# Recognition of 7,8-dihydroneopterin aldolase by a nanobody

The target was 7,8-dihydroneopterin aldolase from Hyphomicrobiales.

Target sequence: MIVTRRTIVVRNLEISLSIGIHPHEKAAPQRFLVSVELELDTGPAGASDSIRSTVDYDAICDFIRGLQNEPHIQLQETVAQRVLEFVLSIPGVAAATVETRKPDVFDDCEYVGVTITALKS

Starting nanobody, numbered sequentially along the chain: QVQLQESGGGLVQPGGSLRLSCAASGFAFSKYDMRWYRQAPGEEREFVAFILSRSGGTNYADSVKGRFTISRDNGKNTLYLQMNSLKPEDTAVYFCVAVLKGNRLSWGQGTQVTVSS

The two are predicted to dock like this:
């Protein structure tokens, strides 16, 4: 068996975030969703049952939860960029995609969000 | 109909504590994010605290961070605000608020908190 792709997924981690350009968004935080998909280097994850052979998603979730304590953020792109910078700094990560969602903006829209994909340079 | 009724307000000395309660009815309380707001005399309503329905994640205004704790009991359909180290500037009417889609808010009637020596 030759493994050609390995990904780790955090899907729709929910936080209370101070974000947006509108006055009502600056006045109070809102429900906000962050998803991360990491592409790992093609090393053999099954060669040992060890945390050293994979990426620890607990650290990623803690970073995202920590955004709740940050000063007000204007743009969803800024959140995506910060999360990308963090996850791409982790050894073993080759690429990542971050998706953000504001699910409560419109009654007739499931969410408004951004998706950014980046490679480790 | 969303119905929110606050209680637990009163007069307290500086440095004291109070616990506010908000009884919720007429909706699926456990599915709604909840907030506390307050309004001091002559001031606009201001955000105090936020608790998410799913994760239980919380957020606080800088002026109350470290002193106030928001919590919820979905079994009793009740929202709480524990207020410690109270200051005269915390004097306000405190409102329980349910967060609806589109950032619309449903408000309770309010409970008076007075911090005075």
């Amino acid at each position: 068996m030759i493994v050609t792709r390995r990904t780790i997924v955090v899907r729709n981690l929910e936080i209370s975030l101070s974000i947006g350009i509108h006055p009502h968004e600056k006045a109070a935080p809102q429900r906000f969703l962050v998803s991360v998909e990491l592409e790992l280097d093609t090393g053999p994850a099954g060669a040992s049952d060890s945390i050293r052979s994979t990426v620890d998603y607990d650290a990623i979730c803690d970073f995202i939860r920590g955004l709740q304590n940050e000063p007000h953020i204007q743009l969803q792109e800024t959140v995506a960029q910060r999360v990308l910078e963090f996850v791409l700094s982790i050894p073993g990560v080759a690429a990542a995609t971050v998706e953000t969602r504001k699910p409560d903006v419109f009654d007739d829209c499931e969410y408004v969000g951004v998706t950014i994909t980046a490679l480790k340079s | 109909q969303v119905q929110l009724q606050e209680s637990g307000g009163g007069l307290v000395q500086p440095g004291g504590s109070l616990r506010l309660s908000c009884a919720a009815s007429g909706f699926a309380f456990s599915k709604y994010d909840m907030r506390w707001y307050r309004q001091a005399p002559g001031e606009e309503r201001e955000f105090v605290a936020f608790i998410l329905s799913r994760s239980g994640g919380t957020n606080y205004a800088d002026s109350v961070k470290g002193r106030f704790t928001i919590s919820r009991d979905n079994g009793k359909n009740t929202l709480y605000l524990q207020m410690n180290s109270l200051k005269p500037e915390d004097t306000a009417v405190y409102f329980c608020v349910a967060v609806l889609k589109g950032n619309r808010l449903s408000w309770g009637q309010g409970t008076q908190v007075t911090v005075s020596s």

All structures and binding effects described here were predicted by computation, and none is an experimental finding.

## The interface around target P29 and D104

R35L, in the binder's CDR1, appeared to impair predicted binding. The arginine had donated a hydrogen bond to the backbone of P29, in a target loop. A leucine side chain cannot make that bond, which may explain the loss, although the mutant could not be placed reliably on the target.

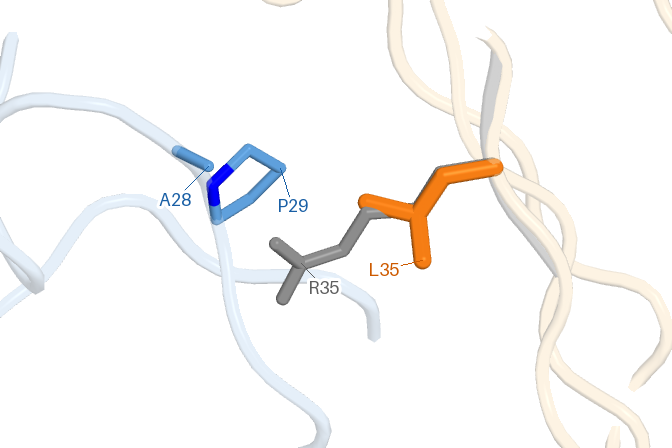
R35L near target A28 and P29, with the variant laid onto the earlier pose, the old side chain in gray, the new one in orange and target residues in blue. Dashes in these pictures mark polar contacts in a single prediction; some don't hold up in repeat predictions, and the text doesn't count them.

The next design, R35L/G102S, was modelled as a looser binder than the starting nanobody. Besides removing the arginine, it altered a CDR3 glycine whose backbone had been hydrogen-bonded to that of target D104. No dependable binding mode emerged, and since R35L had been harmful alone, the serine's share remained unknown.

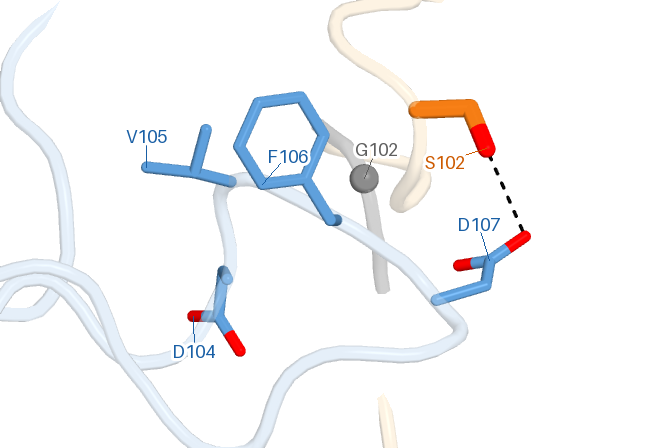
G102S beside target D104, V105, F106 and D107.

Introducing F50W into CDR2 decreased the predicted affinity. The phenylalanine had rested against target S16, P29 and Q30. The larger indole may have been too bulky for that space, but its contacts were too uncertain to interpret.

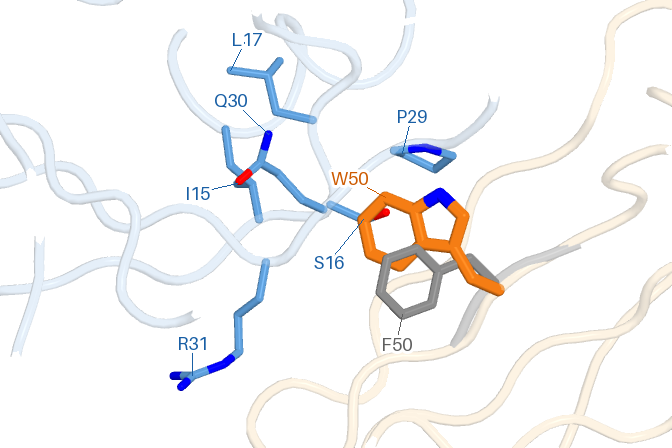
F50W, with the variant laid onto the earlier pose, near target I15, S16, L17, P29, Q30 and R31.

The computed effect of N59A, also in CDR2, was unfavorable for binding. The asparagine had formed a hydrogen bond to the backbone of target S16 and lain against target P29. Alanine has neither the amide nor the reach, a plausible reason why this design found no well-defined position.

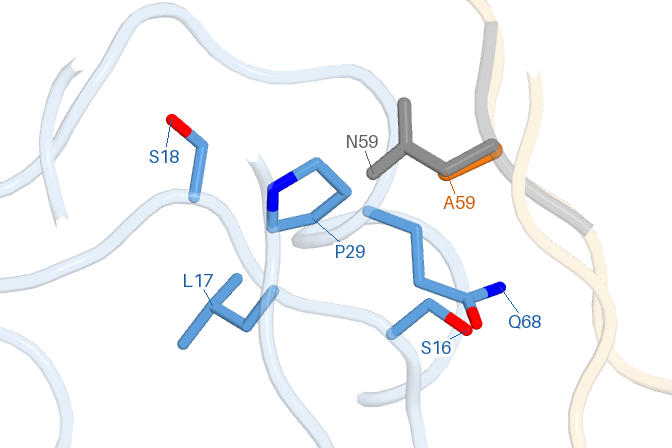
N59A with target S16, L17, S18, P29 and Q68.

G102N was expected to lower affinity for the target. Glycine had made the backbone hydrogen bond with target D104, whereas the asparagine design gave no trustworthy complex. Glycine takes little room and adopts conformations that other residues find costly, and either property may have helped the two main chains meet. The starting nanobody remained the best design so far.

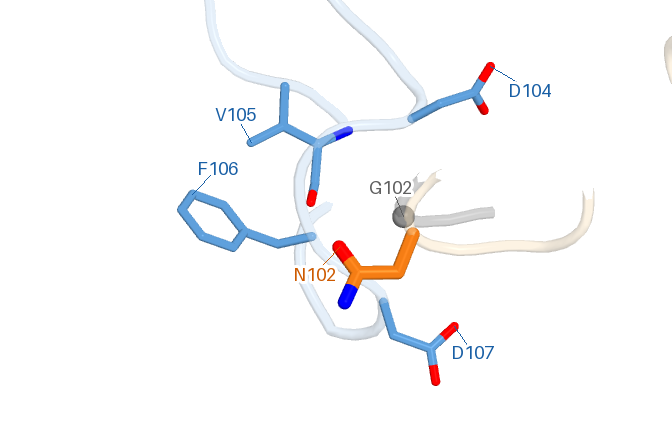
G102N beside target D104, V105, F106 and D107.

For this binder, F50H helped predicted binding, and it was carried forward. Histidine kept the phenylalanine's packing against target P29 and Q30 and added a hydrogen bond to target S16. Nearby, binder S55 gained a hydrogen bond to target E14. Taken with the tryptophan result, this suggested that the site suited a compact ring able to offer the serine a polar partner.

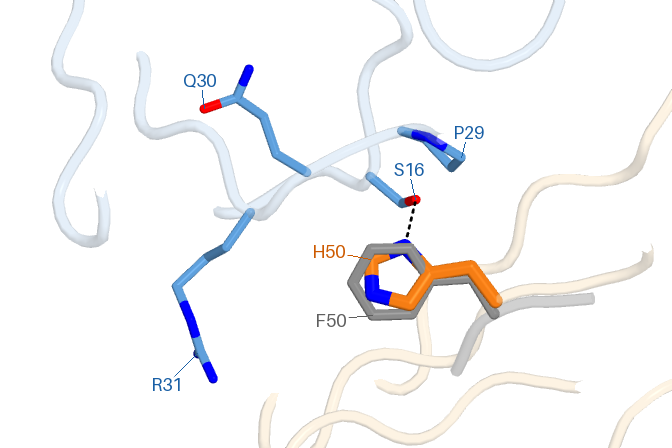
F50H with target S16, P29, Q30 and R31.

N59K, added to the F50H design, appeared to impair modelled binding severely. In that background the asparagine had hydrogen-bonded to the backbones of target S16 and Q68 while still touching P29. The lysine design could not be positioned with confidence. With both a shorter and a longer replacement faring poorly, the site seemed to need a small amide that could donate and accept hydrogen bonds.

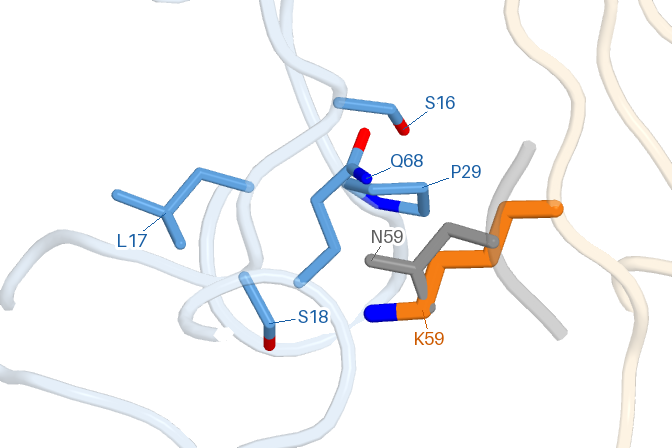
N59K with target S16, L17, S18, P29 and Q68.

## The patch formed by target Q30, R31 and D104

When N103L was evaluated in CDR3, the result was a tighter predicted binder than the best design so far. Asparagine had made a hydrogen bond to the backbone of target D104. Leucine bonded to that backbone through its own main chain and also packed against target Q30 and D104, while binder R54 gained a hydrogen bond to the backbone of target N12. Even polar residues offer carbon surfaces, and covering these probably contributed to the gain. N103L was kept alongside F50H.

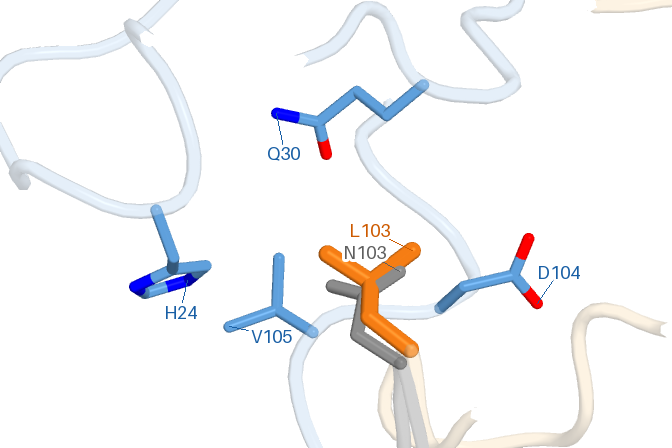
N103L with target H24, Q30, D104 and V105.

Introducing D33Q into CDR1 greatly increased the computed affinity. The aspartate had formed a salt bridge with target R31, but it had also sat close to the negative charge of target D104. Glutamine gave up the salt bridge and instead hydrogen-bonded to D104 and to the backbone of R31. Turning a repulsive neighbor into a partner seemingly outweighed the lost ion pair, a reminder to judge a salt bridge together with the charges around it. F50H/N103L/D33Q became the best design so far.

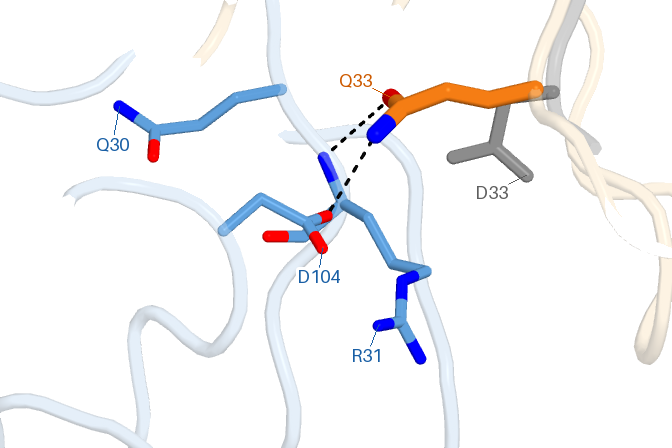
D33Q with target Q30, R31 and D104.

## CDR2 along the target strand from E14 to S16

The predicted effect of G57L was strongly unfavorable. Glycine had only grazed target S16 and Q68. The new leucine reached target I15, but binder L52 lost its own contact with that residue. Binder Q33 also lost its bond to the target R31 backbone, and binder R35 its packing against target A28. The added bulk may have disturbed the fit of CDR2 along the strand, and glycine was retained.

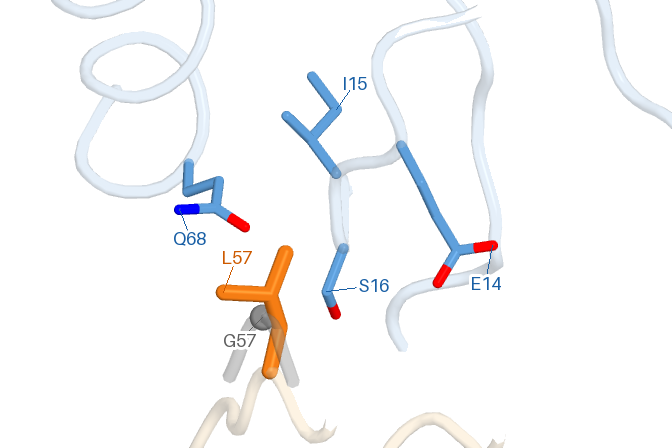
G57L with target E14, I15, S16 and Q68.

L52Y was expected to lower affinity sharply. Leucine had nestled against target E14, I15, S16 and R31, spanning residues from two strands. No reliable arrangement was found with tyrosine, whose long, rigid ring may not have fitted where the branched aliphatic side chain had.

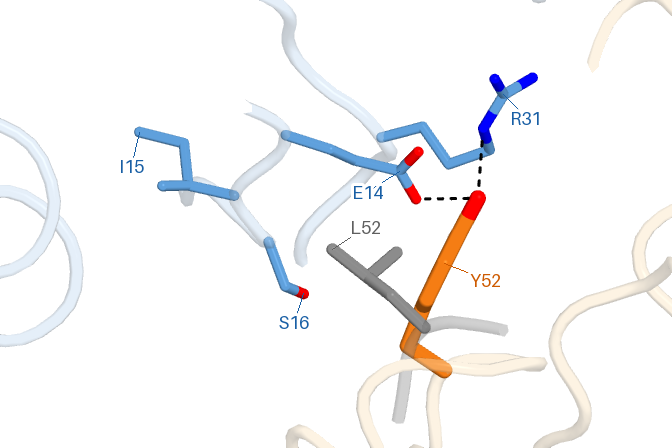
L52Y with target E14, I15, S16 and R31.

For this binder, S53A was predicted to be neutral, and it was not adopted. Serine and alanine alike made only glancing contact with target E14, so the hydroxyl seemed dispensable. The bond from binder Q33 to the target R31 backbone disappeared, as did the packing of binder R35 on target A28 and of binder L103 on target V105. The same Q33 and R35 contacts had vanished with G57L, so their loss alone was unlikely to explain that design's decline.

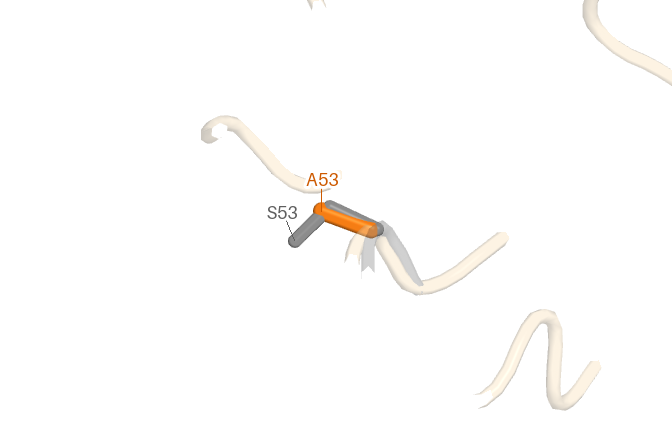
S53A, with no target residue close enough to be drawn.

T58L appeared to have essentially no effect on modelled binding, and threonine stayed. Either side chain lay at the fringe of the interface, just brushing target S16 and Q68, so the added hydrophobic surface had little to cover. Elsewhere, binder Q33 lost its bond to the target R31 backbone, and target E14 lost its packing with binder R54 and its bond to the binder S55 backbone, without evident net cost.

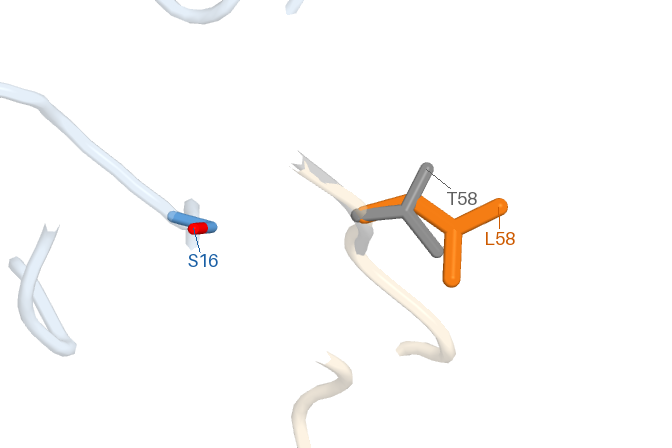
T58L near target S16.

With S55K, the design was computed to bind about as tightly as the best design so far. Serine had packed against target E14 and hydrogen-bonded to it through side-chain and backbone atoms, whereas lysine held no persistent contact. Binder R54 and K101 also lost their bonds to the backbones of target N12 and F106, respectively. The contacts did not explain this tolerance, though such hydrogen bonds can be worth little where water readily replaces them. The mutation was not carried forward.

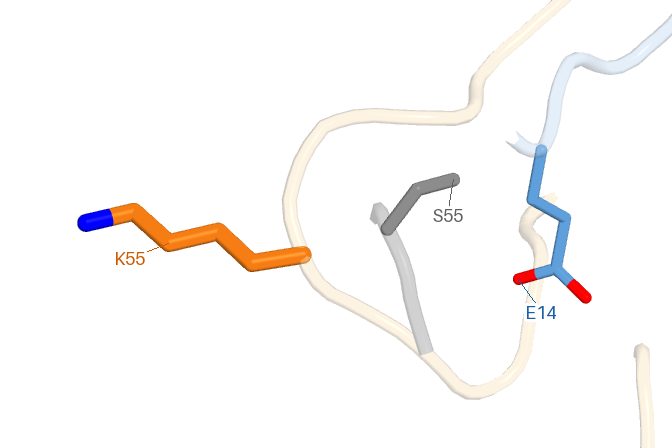
S55K near target E14.

Introducing H50I/L52Q greatly decreased the predicted affinity. Histidine had hydrogen-bonded to target S16 and packed against S16, P29 and Q30, while leucine had covered target E14 to S16 and R31. The pair of mutations made a polar position nonpolar and a nonpolar one polar, and no credible complex remained. Either mismatch could have been responsible.

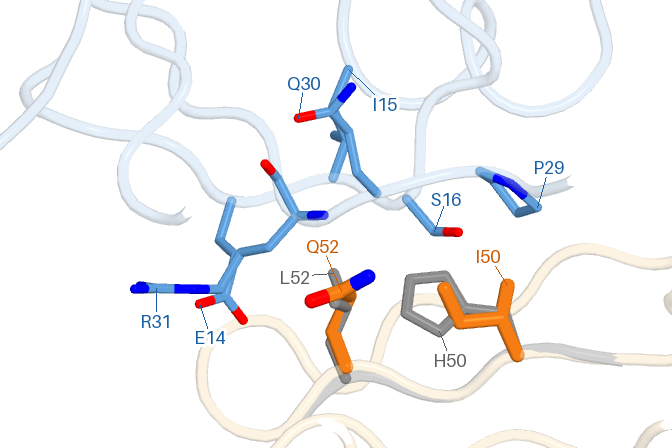
H50I/L52Q, with the variant laid onto the earlier pose, near target E14, I15, S16, P29, Q30 and R31.

## CDR1 and CDR3 in and around the interface

The modelled effect of Y32K/L100Y was favorable for binding, and both mutations joined the best design so far. Neither position 32 in CDR1 nor position 100 in CDR3 touched the target consistently, before or after. Binder Q33 lost its bond to the target R31 backbone, and binder R35 and L103 lost their packing against target A28 and Q30, respectively. The contacts therefore did not account for the gain. An influence on loop shape was possible, but neither mutation could be credited separately.

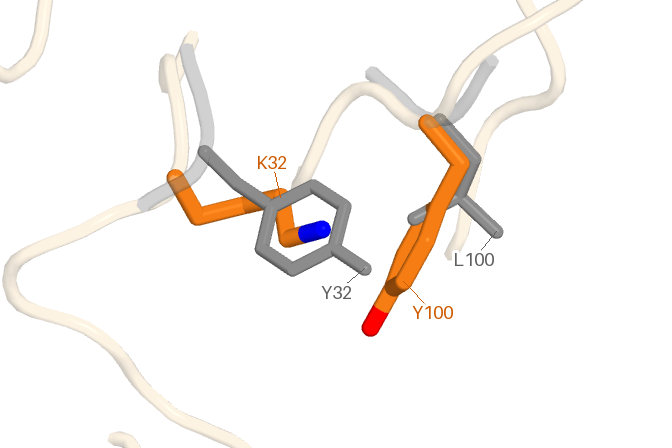
Y32K/L100Y, with no target residue close enough to be drawn.

Q33K/G102H was expected to lower affinity by a wide margin. Both original residues had hydrogen-bonded to target D104, the glycine through its backbone, and the new design had no well-defined binding mode. Lysine might have paired with D104, but it would also have brought a positive charge near target R31. Histidine may have obstructed the backbone approach, as was suspected for G102N. The two effects could not be separated, and neither mutation was kept.

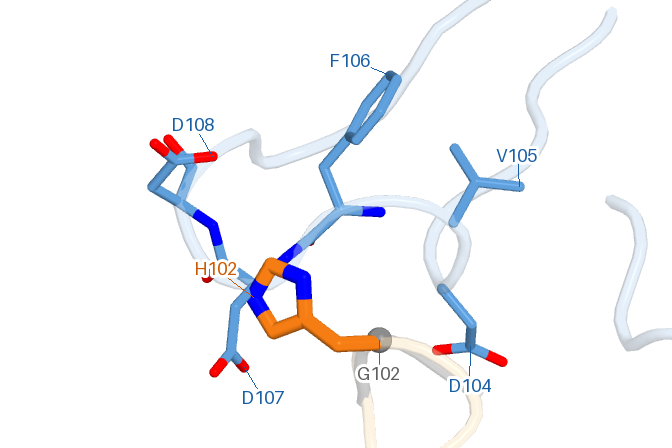
G102H, with the variant laid onto the earlier pose, near target D104, V105, F106, D107 and D108.

For this binder, R35G strongly hindered predicted binding. The arginine's hydrogen bond to the target P29 backbone was lost, and glycine made no lasting contact in its place. The nanobody shifted on the target, and binder K101 no longer packed against target F106. Together with R35L, this suggested that the long, hydrogen-bonding arginine helped to set the orientation of the whole binder.

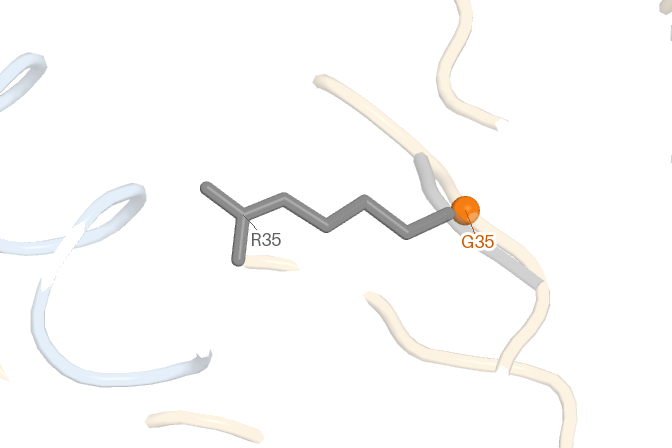
R35G, with the old binder laid onto the new pose and no target residue close enough to be drawn.

## The interface as a whole

The best design overall carried Y32K/D33Q/F50H/L100Y/N103L. Its predicted binding was far better than that of the starting nanobody, and its interface was modelled with confidence.

Final sequence: QVQLQESGGGLVQPGGSLRLSCAASGFAFSKKQMRWYRQAPGEEREFVAHILSRSGGTNYADSVKGRFTISRDNGKNTLYLQMNSLKPEDTAVYFCVAVYKGLRLSWGQGTQVTVSS

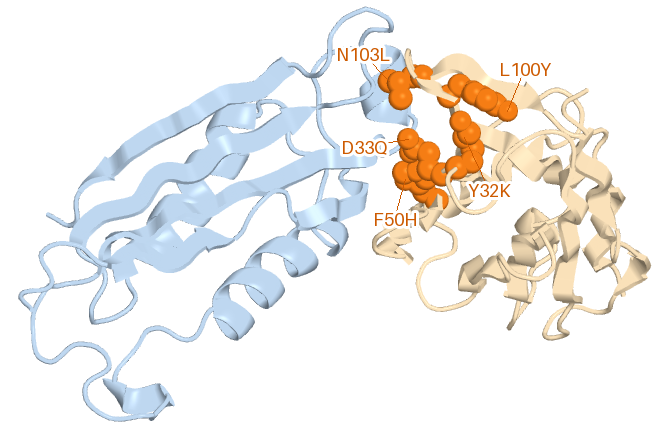
The whole final complex, with the target in pale blue, the binder in pale orange and the side chains that differ from the start as orange spheres.

Around target S16 and P29, the predictions favored closely fitted side chains and hydrogen bonds to the target's main chain. On the binder, this meant a long donor at R35, a small amide at N59, a compact polar ring at H50 and a branched aliphatic residue at L52. Binder F47 also packed against target A28 and P29, but was never varied.

At the target loop around D104, the predictions favored a neutral amide at binder position 33, glycine at 102 and a leucine that added packing at 103. Binder K101 lay against target F106 and D107, and binder R104 formed a salt bridge with D107, though neither was tested by mutation. The binder pair K32 and Y100 was favored without direct contact, and positions 53, 55 and 58 each tolerated the one replacement tried.

The changes to avoid in the binder, on these predictions, were larger rings at 50 or 52, added bulk at G57 or G102, loss of the hydrogen-bonding side chains at 35 or 59, and a negative charge at 33, where target R31 and D104 presented opposite charges to the same residue.